Reshaping an antibody against a DUF1904 protein

A histidine sat on a helix of the target, with an aspartate beside it and a glutamate one turn along. The target was a DUF1904 domain-containing protein from Williamsoniiplasma, and the binder was an antibody Fv. Every structure and every effect on binding described here was computed, not measured.

Target sequence: MPTITISGIERKRMEDLYQEIDHISEMVNVHPTKLIFLFANDEVFSIEKTIYIQVEWKQRTDKEEIFAKYLKEFFKDDGDTVSVFFTDVNDKLFVNGRRMK

Starting antibody: VH: EVQLQESGPSLVKPSQTLSLTCSVTGDSVTSGSWSWIRKFPGNKLEYMGYISYNGRTKYHPSLKSRISITRDTSKNQYYLQLNSVTTEDTATYYCASRSGDVWGAGTTVTVSS VL: DIVLTQSPATLSVTPGDSVSLSCRASQSVLIGVHWYQQKSHESPRLLIKYATELESGIPSRFSGSGSGTDFTLSINSVETEDFGMYFCQQRFKFPFTFGGGTKLEIK

The predicted pose of the binder on its target:
Amino acid sequence: MPTITISGIERKRMEDLYQEIDHISEMVNVHPTKLIFLFANDEVFSIEKTIYIQVEWKQRTDKEEIFAKYLKEFFKDDGDTVSVFFTDVNDKLFVNGRRMK
Amino acid sequence: EVQLQESGPSLVKPSQTLSLTCSVTGDSVTSGSWSWIRKFPGNKLEYMGYISYNGRTKYHPSLKSRISITRDTSKNQYYLQLNSVTTEDTATYYCASRSGDVWGAGTTVTVSS
Amino acid sequence: DIVLTQSPATLSVTPGDSVSLSCRASQSVLIGVHWYQQKSHESPRLLIKYATELESGIPSRFSGSGSGTDFTLSINSVETEDFGMYFCQQRFKFPFTFGGGTKLEIK
Repeated sequence: MPTITISGIERKRMEDLYQEIDHISEMVNVHPTKLIFLFANDEVFSIEKTIYIQVEWKQRTDKEEIFAKYLKEFFKDDGDTVSVFFTDVNDKLFVNGRRMK
Repeated sequence: EVQLQESGPSLVKPSQTLSLTCSVTGDSVTSGSWSWIRKFPGNKLEYMGYISYNGRTKYHPSLKSRISITRDTSKNQYYLQLNSVTTEDTATYYCASRSGDVWGAGTTVTVSS
Repeated sequence: DIVLTQSPATLSVTPGDSVSLSCRASQSVLIGVHWYQQKSHESPRLLIKYATELESGIPSRFSGSGSGTDFTLSINSVETEDFGMYFCQQRFKFPFTFGGGTKLEIK
């Protein structure tokens, strides 16, 4: 289950992004019910106003560029910089007590 | 296997509302996102819009004032309503999954006085 | 709206030929292009997702390439069942516009 954590935005903007879940699902080839969006509700301290995005998923190297570019376009007016980090997760995910592949 | 089947009138008069039904089998209408696409005479395709798995809709800007896509979970169907049609709305109408991997057979609708 | 221009409009070939169909976008769509086949009296059939991903059940003689604004659908050794219309579609930015199509026909 891919997890997208976003810092440095207003809650409304996370809600706006969530309305695009079908498009994101298709772009990254993940069923919408498997996508998790975490609104960090935090403050980002940086010289340039930075939106910081962490994507935790099983490796999808071929989807990283298109998703990062999509997020940049979506948030282009919300800050000066949109930074997206992708982290490959291992097979140790458990959902309701069961190991997921 | 998901299957889609369009139903509705083949002839609609100008200024009337075009109403089409798509019956979904092999999946719940709430488990997927579903679209309407039309093909004009001359092989021009237009992605009209879709209804997402949670009921939210997105419409082609040129149609936004007169299109509505809805669903009925108890019947496992979703619908197209296109108001105030003209002869330029004559087309073959397809229901399809949002991603385009499953299509109905299509239904030809003629708008004529 | 992003305009997709397909060329050539018609491509006449003999079965066994290898062919390439072009799709050009008016602005970058990254890898966000799908390819469809539509034969006479049939609905469109998805062939390629996101420029290069072959859809399940599609013969391996079909392949896609490109990124940005220039995309190609290739058919290695055309078979008689391959004749028909081919459409590209961009999926980068809604509305998801289609190209005008290329007709693949027997010479």

Numbering runs sequentially along each chain. Antibody residues are labelled heavy-chain or light-chain, and all others, including that histidine, H23, belong to the target. Each variant was compared with the template, the best design up to that point.

Heavy-chain R98N replaced a CDR-H3 arginine that lay against D22 and H23, hydrogen-bonded to both, and formed a salt bridge with E26. The mutation lowered predicted binding. No reliable pose emerged, but asparagine was probably too short to span the same stretch of helix.

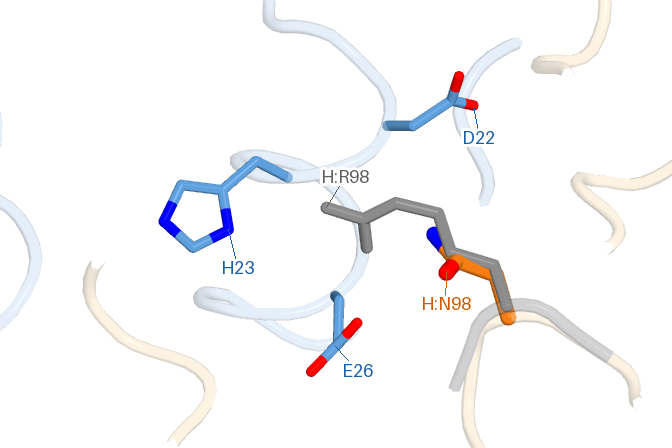
Heavy-chain R98N laid onto the template's pose near D22, H23 and E26, with the old side chain gray, the new one orange and target residues blue. In every panel, a dashed line is a polar contact in that particular model; a bond that most other predictions lack is treated as absent in the text.

Heavy-chain Y53P + light-chain F92I changed a CDR-H2 tyrosine resting on P32 and a CDR-L3 phenylalanine whose backbone hydrogen-bonded to H23. The modelled grip loosened greatly, and the antibody's placement became uncertain. Losing either ring, or constraining the loop with proline, could have been responsible.

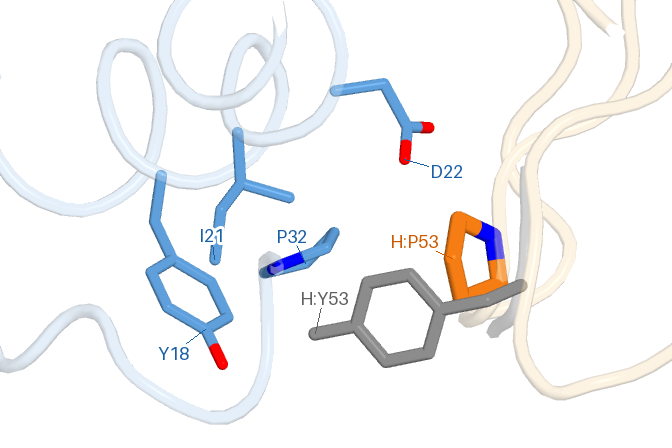
Heavy-chain Y53P laid onto the template's pose near Y18, I21, D22 and P32.

Heavy-chain S33F altered a CDR-H1 serine that hydrogen-bonded to D22. Predicted binding suffered, and the complex could not be modelled with confidence. Phenylalanine has no hydroxyl to offer a carboxylate, and its bulk may also have crowded the site.

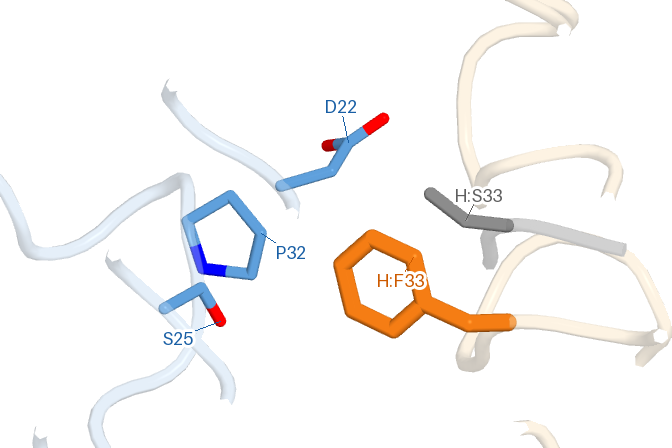
Heavy-chain S33F with D22, S25 and P32.

Light-chain L30Y exchanged a CDR-L1 leucine that touched I66 and K69. This variant outperformed the template in the predictions and took its place. The tyrosine kept both partners, while light-chain R91 gained a backbone hydrogen bond to H23 and light-chain F92 reached Y70. The broader ring may have seated the light-chain loops more snugly.

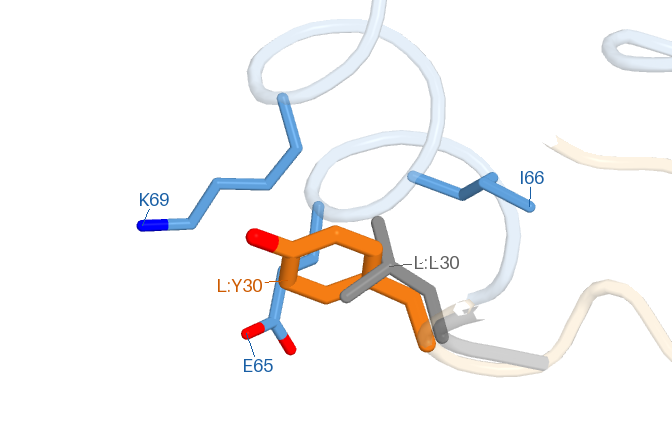
Light-chain L30Y with E65, I66 and K69.

Light-chain F92T removed a ring that now lay across I66, K69 and Y70, at a position still bonded through its backbone to H23. Computed binding was far worse, with no dependable pose. A small, polar threonine presumably could not cover that largely nonpolar patch.

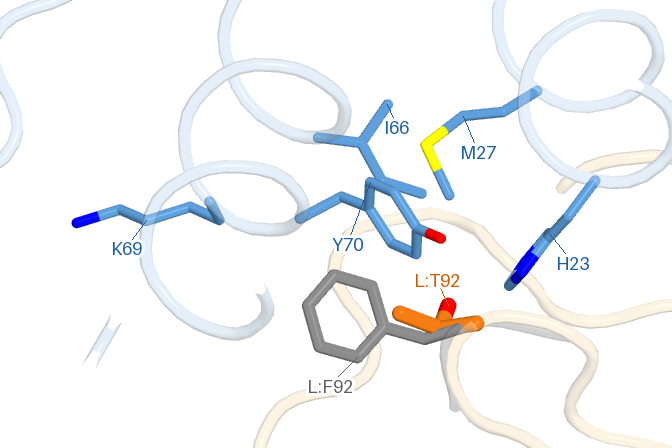
Light-chain F92T laid onto the template's pose near H23, M27, I66, K69 and Y70.

Light-chain R91L replaced the CDR-L3 arginine that paired with E26 and made the backbone bond to H23. The model expected greatly diminished binding and found no convincing arrangement. Leucine cannot form a salt bridge, which suggested that the charge mattered.

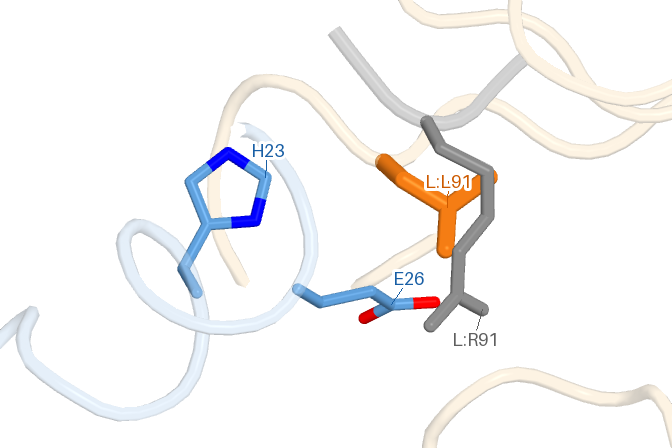
Light-chain R91L with H23 and E26.

Light-chain R91S put a small polar residue in place of the same partner of E26 and H23. Predicted binding fell steeply, again without a trustworthy pose. Since neither a greasy side chain nor a hydroxyl sufficed, the position probably needed arginine's reach and positive charge.

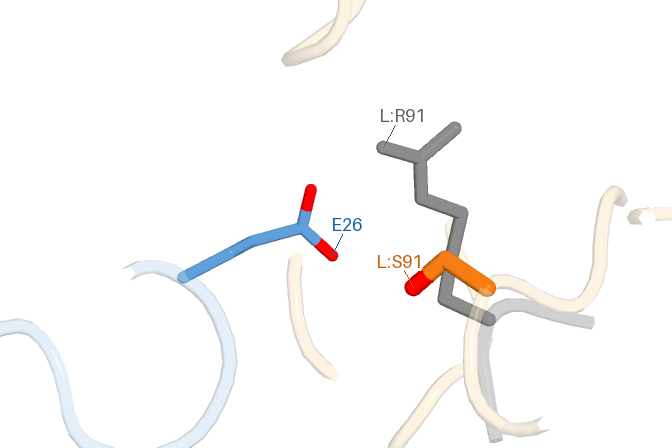
Light-chain R91S laid onto the template's pose near E26.

Heavy-chain Y53F took the hydroxyl off a ring that by now contacted both D22 and P32. The modelled grip tightened, and this variant became the template. Phenylalanine retained those contacts and added I21, so a purely nonpolar ring seemed to fit better among the isoleucine and proline side chains.

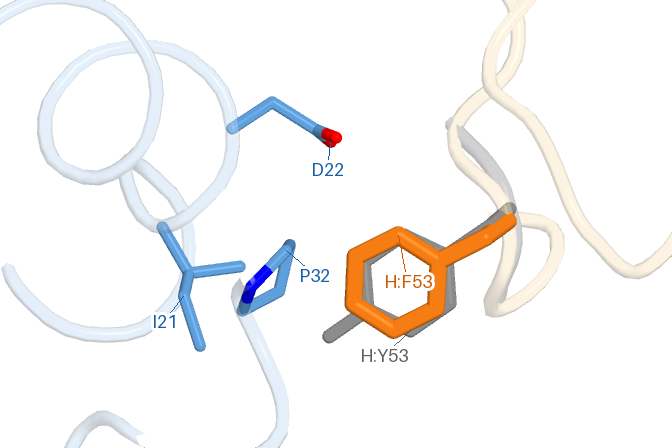
Heavy-chain Y53F with I21, D22 and P32.

Heavy-chain S33T + S99Y changed the serine bonded to D22 and a CDR-H3 serine that only grazed E26. Predicted binding suffered badly. The threonine preserved the D22 bond, and the tyrosine hydrogen-bonded to S25 and leaned on E26, although heavy-chain F53 slipped off I21. These contacts did not explain so large a drop, and neither mutation could be blamed individually.

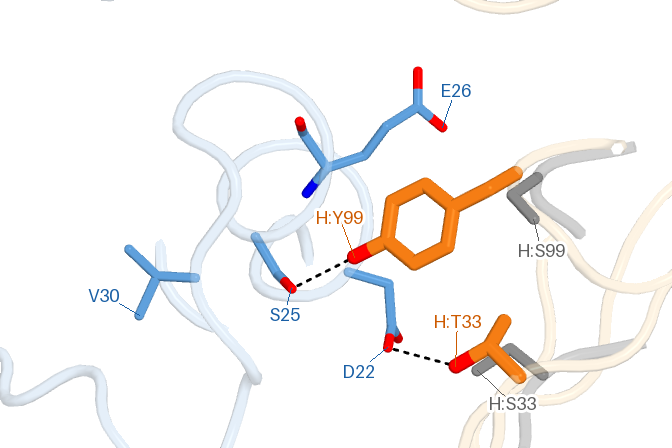
Heavy-chain S33T + S99Y with D22, S25, E26 and V30.

Heavy-chain R98P + light-chain V29N replaced the arginine, now resting on D22 and paired with E26, and a CDR-L1 valine at the fringe of I66. The variant fell far below the template in the predictions, and its pose was unresolved. Proline may have cost CDR-H3 its reach or shape, though the asparagine could also have unsettled its own loop.

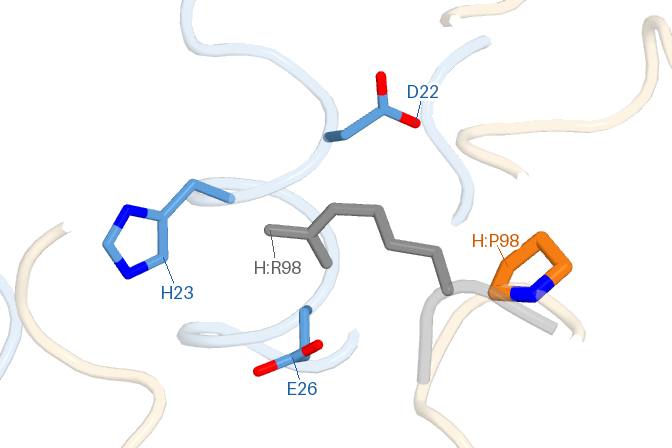
Heavy-chain R98P laid onto the template's pose near D22, H23 and E26.

Heavy-chain S52H enlarged a CDR-H2 serine that also hydrogen-bonded to D22. Computed binding was worse. The histidine touched D22 without bonding to it, and heavy-chain Y50 lost contact with that aspartate. Light-chain Y30 picked up E65, but this apparently did not make up for a well-placed hydroxyl.

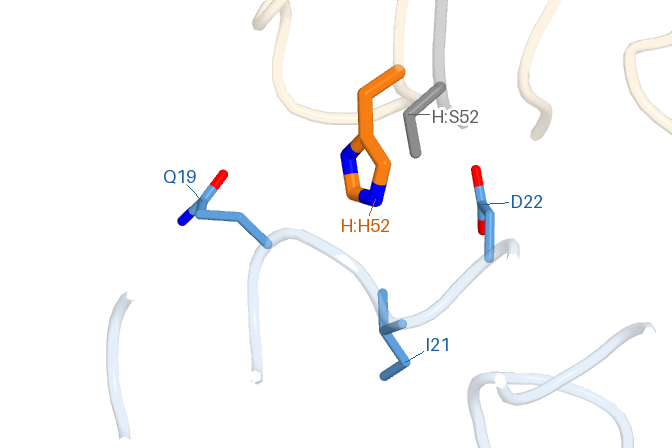
Heavy-chain S52H with Q19, I21 and D22.

Heavy-chain R98S shortened the side chain that stretched between D22 and E26. The model expected weaker binding. The serine scarcely reached E26, and although heavy-chain S99 came against that glutamate, heavy-chain F53 lost D22. As with asparagine, a small residue probably left too much of the helix uncovered.

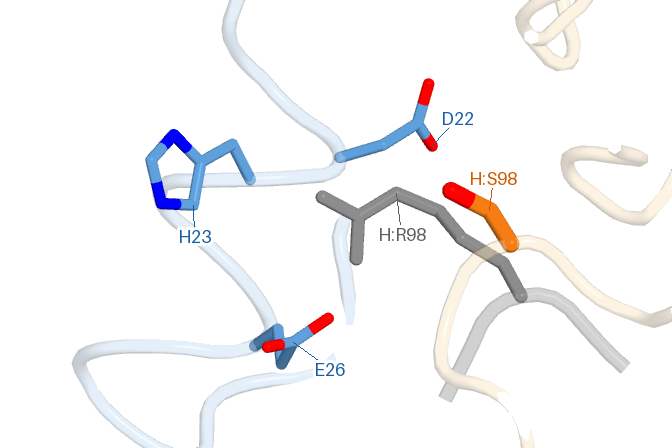
Heavy-chain R98S with D22, H23 and E26.

Light-chain K93L replaced a CDR-L3 lysine that formed a salt bridge with E73 but also sat near the positively charged K76. The mutation raised predicted binding and was carried forward. Leucine settled against Y70, light-chain F92 extended to E73, and light-chain Y30 gained E65. Better packing and relief from repulsion plausibly outweighed the lost ion pair.

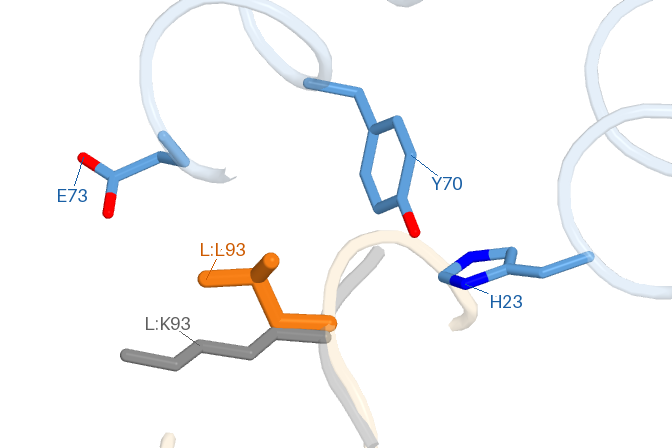
Light-chain K93L with H23, Y70 and E73.

Heavy-chain R56F + R98F exchanged a CDR-H2 arginine lying on Q19 and the CDR-H3 arginine contacting D22 and E26. The modelled grip strengthened, making this the new template. Heavy-chain F56 covered Y18 and Q19, heavy-chain F98 spread across D22, H23 and E26, and heavy-chain S99 hydrogen-bonded to E26. In exchange, heavy-chain Y50 left D22, light-chain L93 left Y70, and light-chain F92 lost its backbone bond to H23. Neither mutation was tested alone, so the credit could not be divided. Still, heavy-chain position 98 seemed to need a large side chain more than a charge.

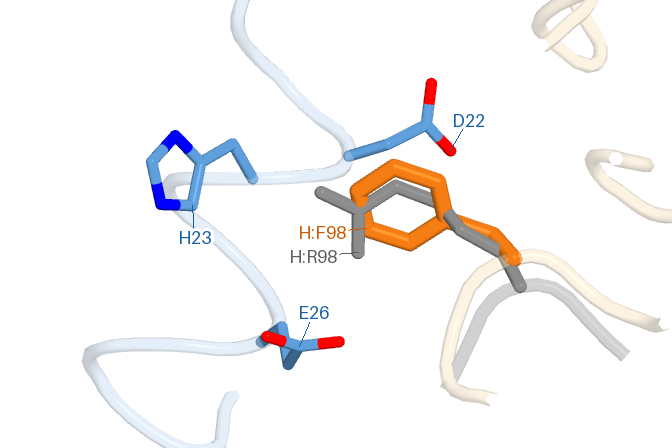
Heavy-chain R98F with D22, H23 and E26.

Light-chain F92G stripped away the side chain that covered I66, K69, Y70 and E73. Predicted binding suffered severely. Glycine only brushed Y70, light-chain Y30 lost E65 and I66, and heavy-chain S99 lost its bond to E26. The ring had probably helped position its neighbours as well as making contacts of its own.

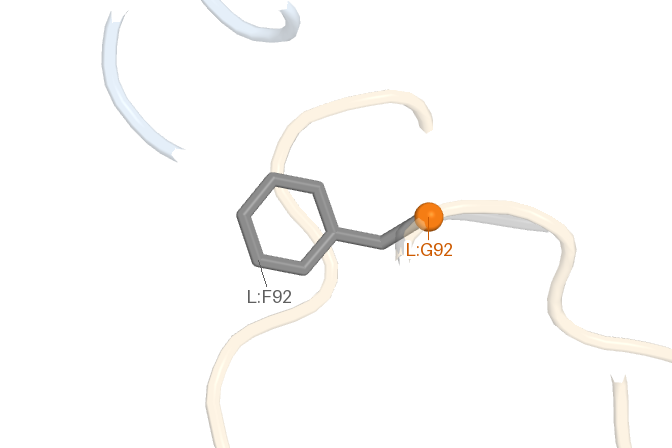
Light-chain F92G, with the old binder laid onto the new pose and no target residue close enough to be drawn.

The best design overall carried heavy-chain Y53F + R56F + R98F and light-chain L30Y + K93L. It had a confidently modelled interface and was predicted to bind far better than the starting antibody.

Final antibody: VH: EVQLQESGPSLVKPSQTLSLTCSVTGDSVTSGSWSWIRKFPGNKLEYMGYISFNGFTKYHPSLKSRISITRDTSKNQYYLQLNSVTTEDTATYYCASFSGDVWGAGTTVTVSS VL: DIVLTQSPATLSVTPGDSVSLSCRASQSVYIGVHWYQQKSHESPRLLIKYATELESGIPSRFSGSGSGTDFTLSINSVETEDFGMYFCQQRFLFPFTFGGGTKLEIK

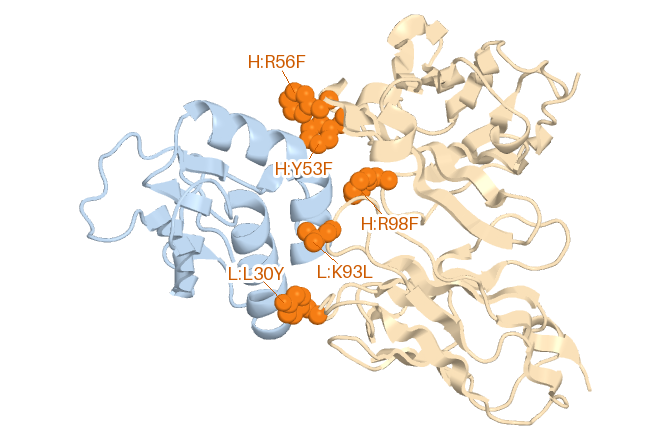
The whole final complex, with the target pale blue, the binder pale orange and side chains that differ from the start shown as orange spheres.

The predictions favored a few precise polar contacts surrounded by broad packing. D22 was best served by the small hydroxyls of heavy-chain S33 and S52. E26 called for the long, positive light-chain R91, and in the final design it also accepted hydrogen bonds from heavy-chain S99 and light-chain Y50. Salt bridges from heavy-chain K58 to E20 and light-chain E53 to K63 persisted but were never tested.

Around these contacts, the models preferred large, mostly aromatic side chains. Phenylalanine suited heavy-chain position 53 over I21 and P32 and, as a pair, heavy-chain positions 56 and 98 along the helix from Y18 to E26. The surface from E65 to E73 favored light-chain Y30 and F92, with an uncharged leucine at light-chain position 93. The changes to avoid, by these predictions, were putting rings in place of the serines at D22, giving up light-chain R91, and installing small residues at light-chain position 92 or heavy-chain position 98.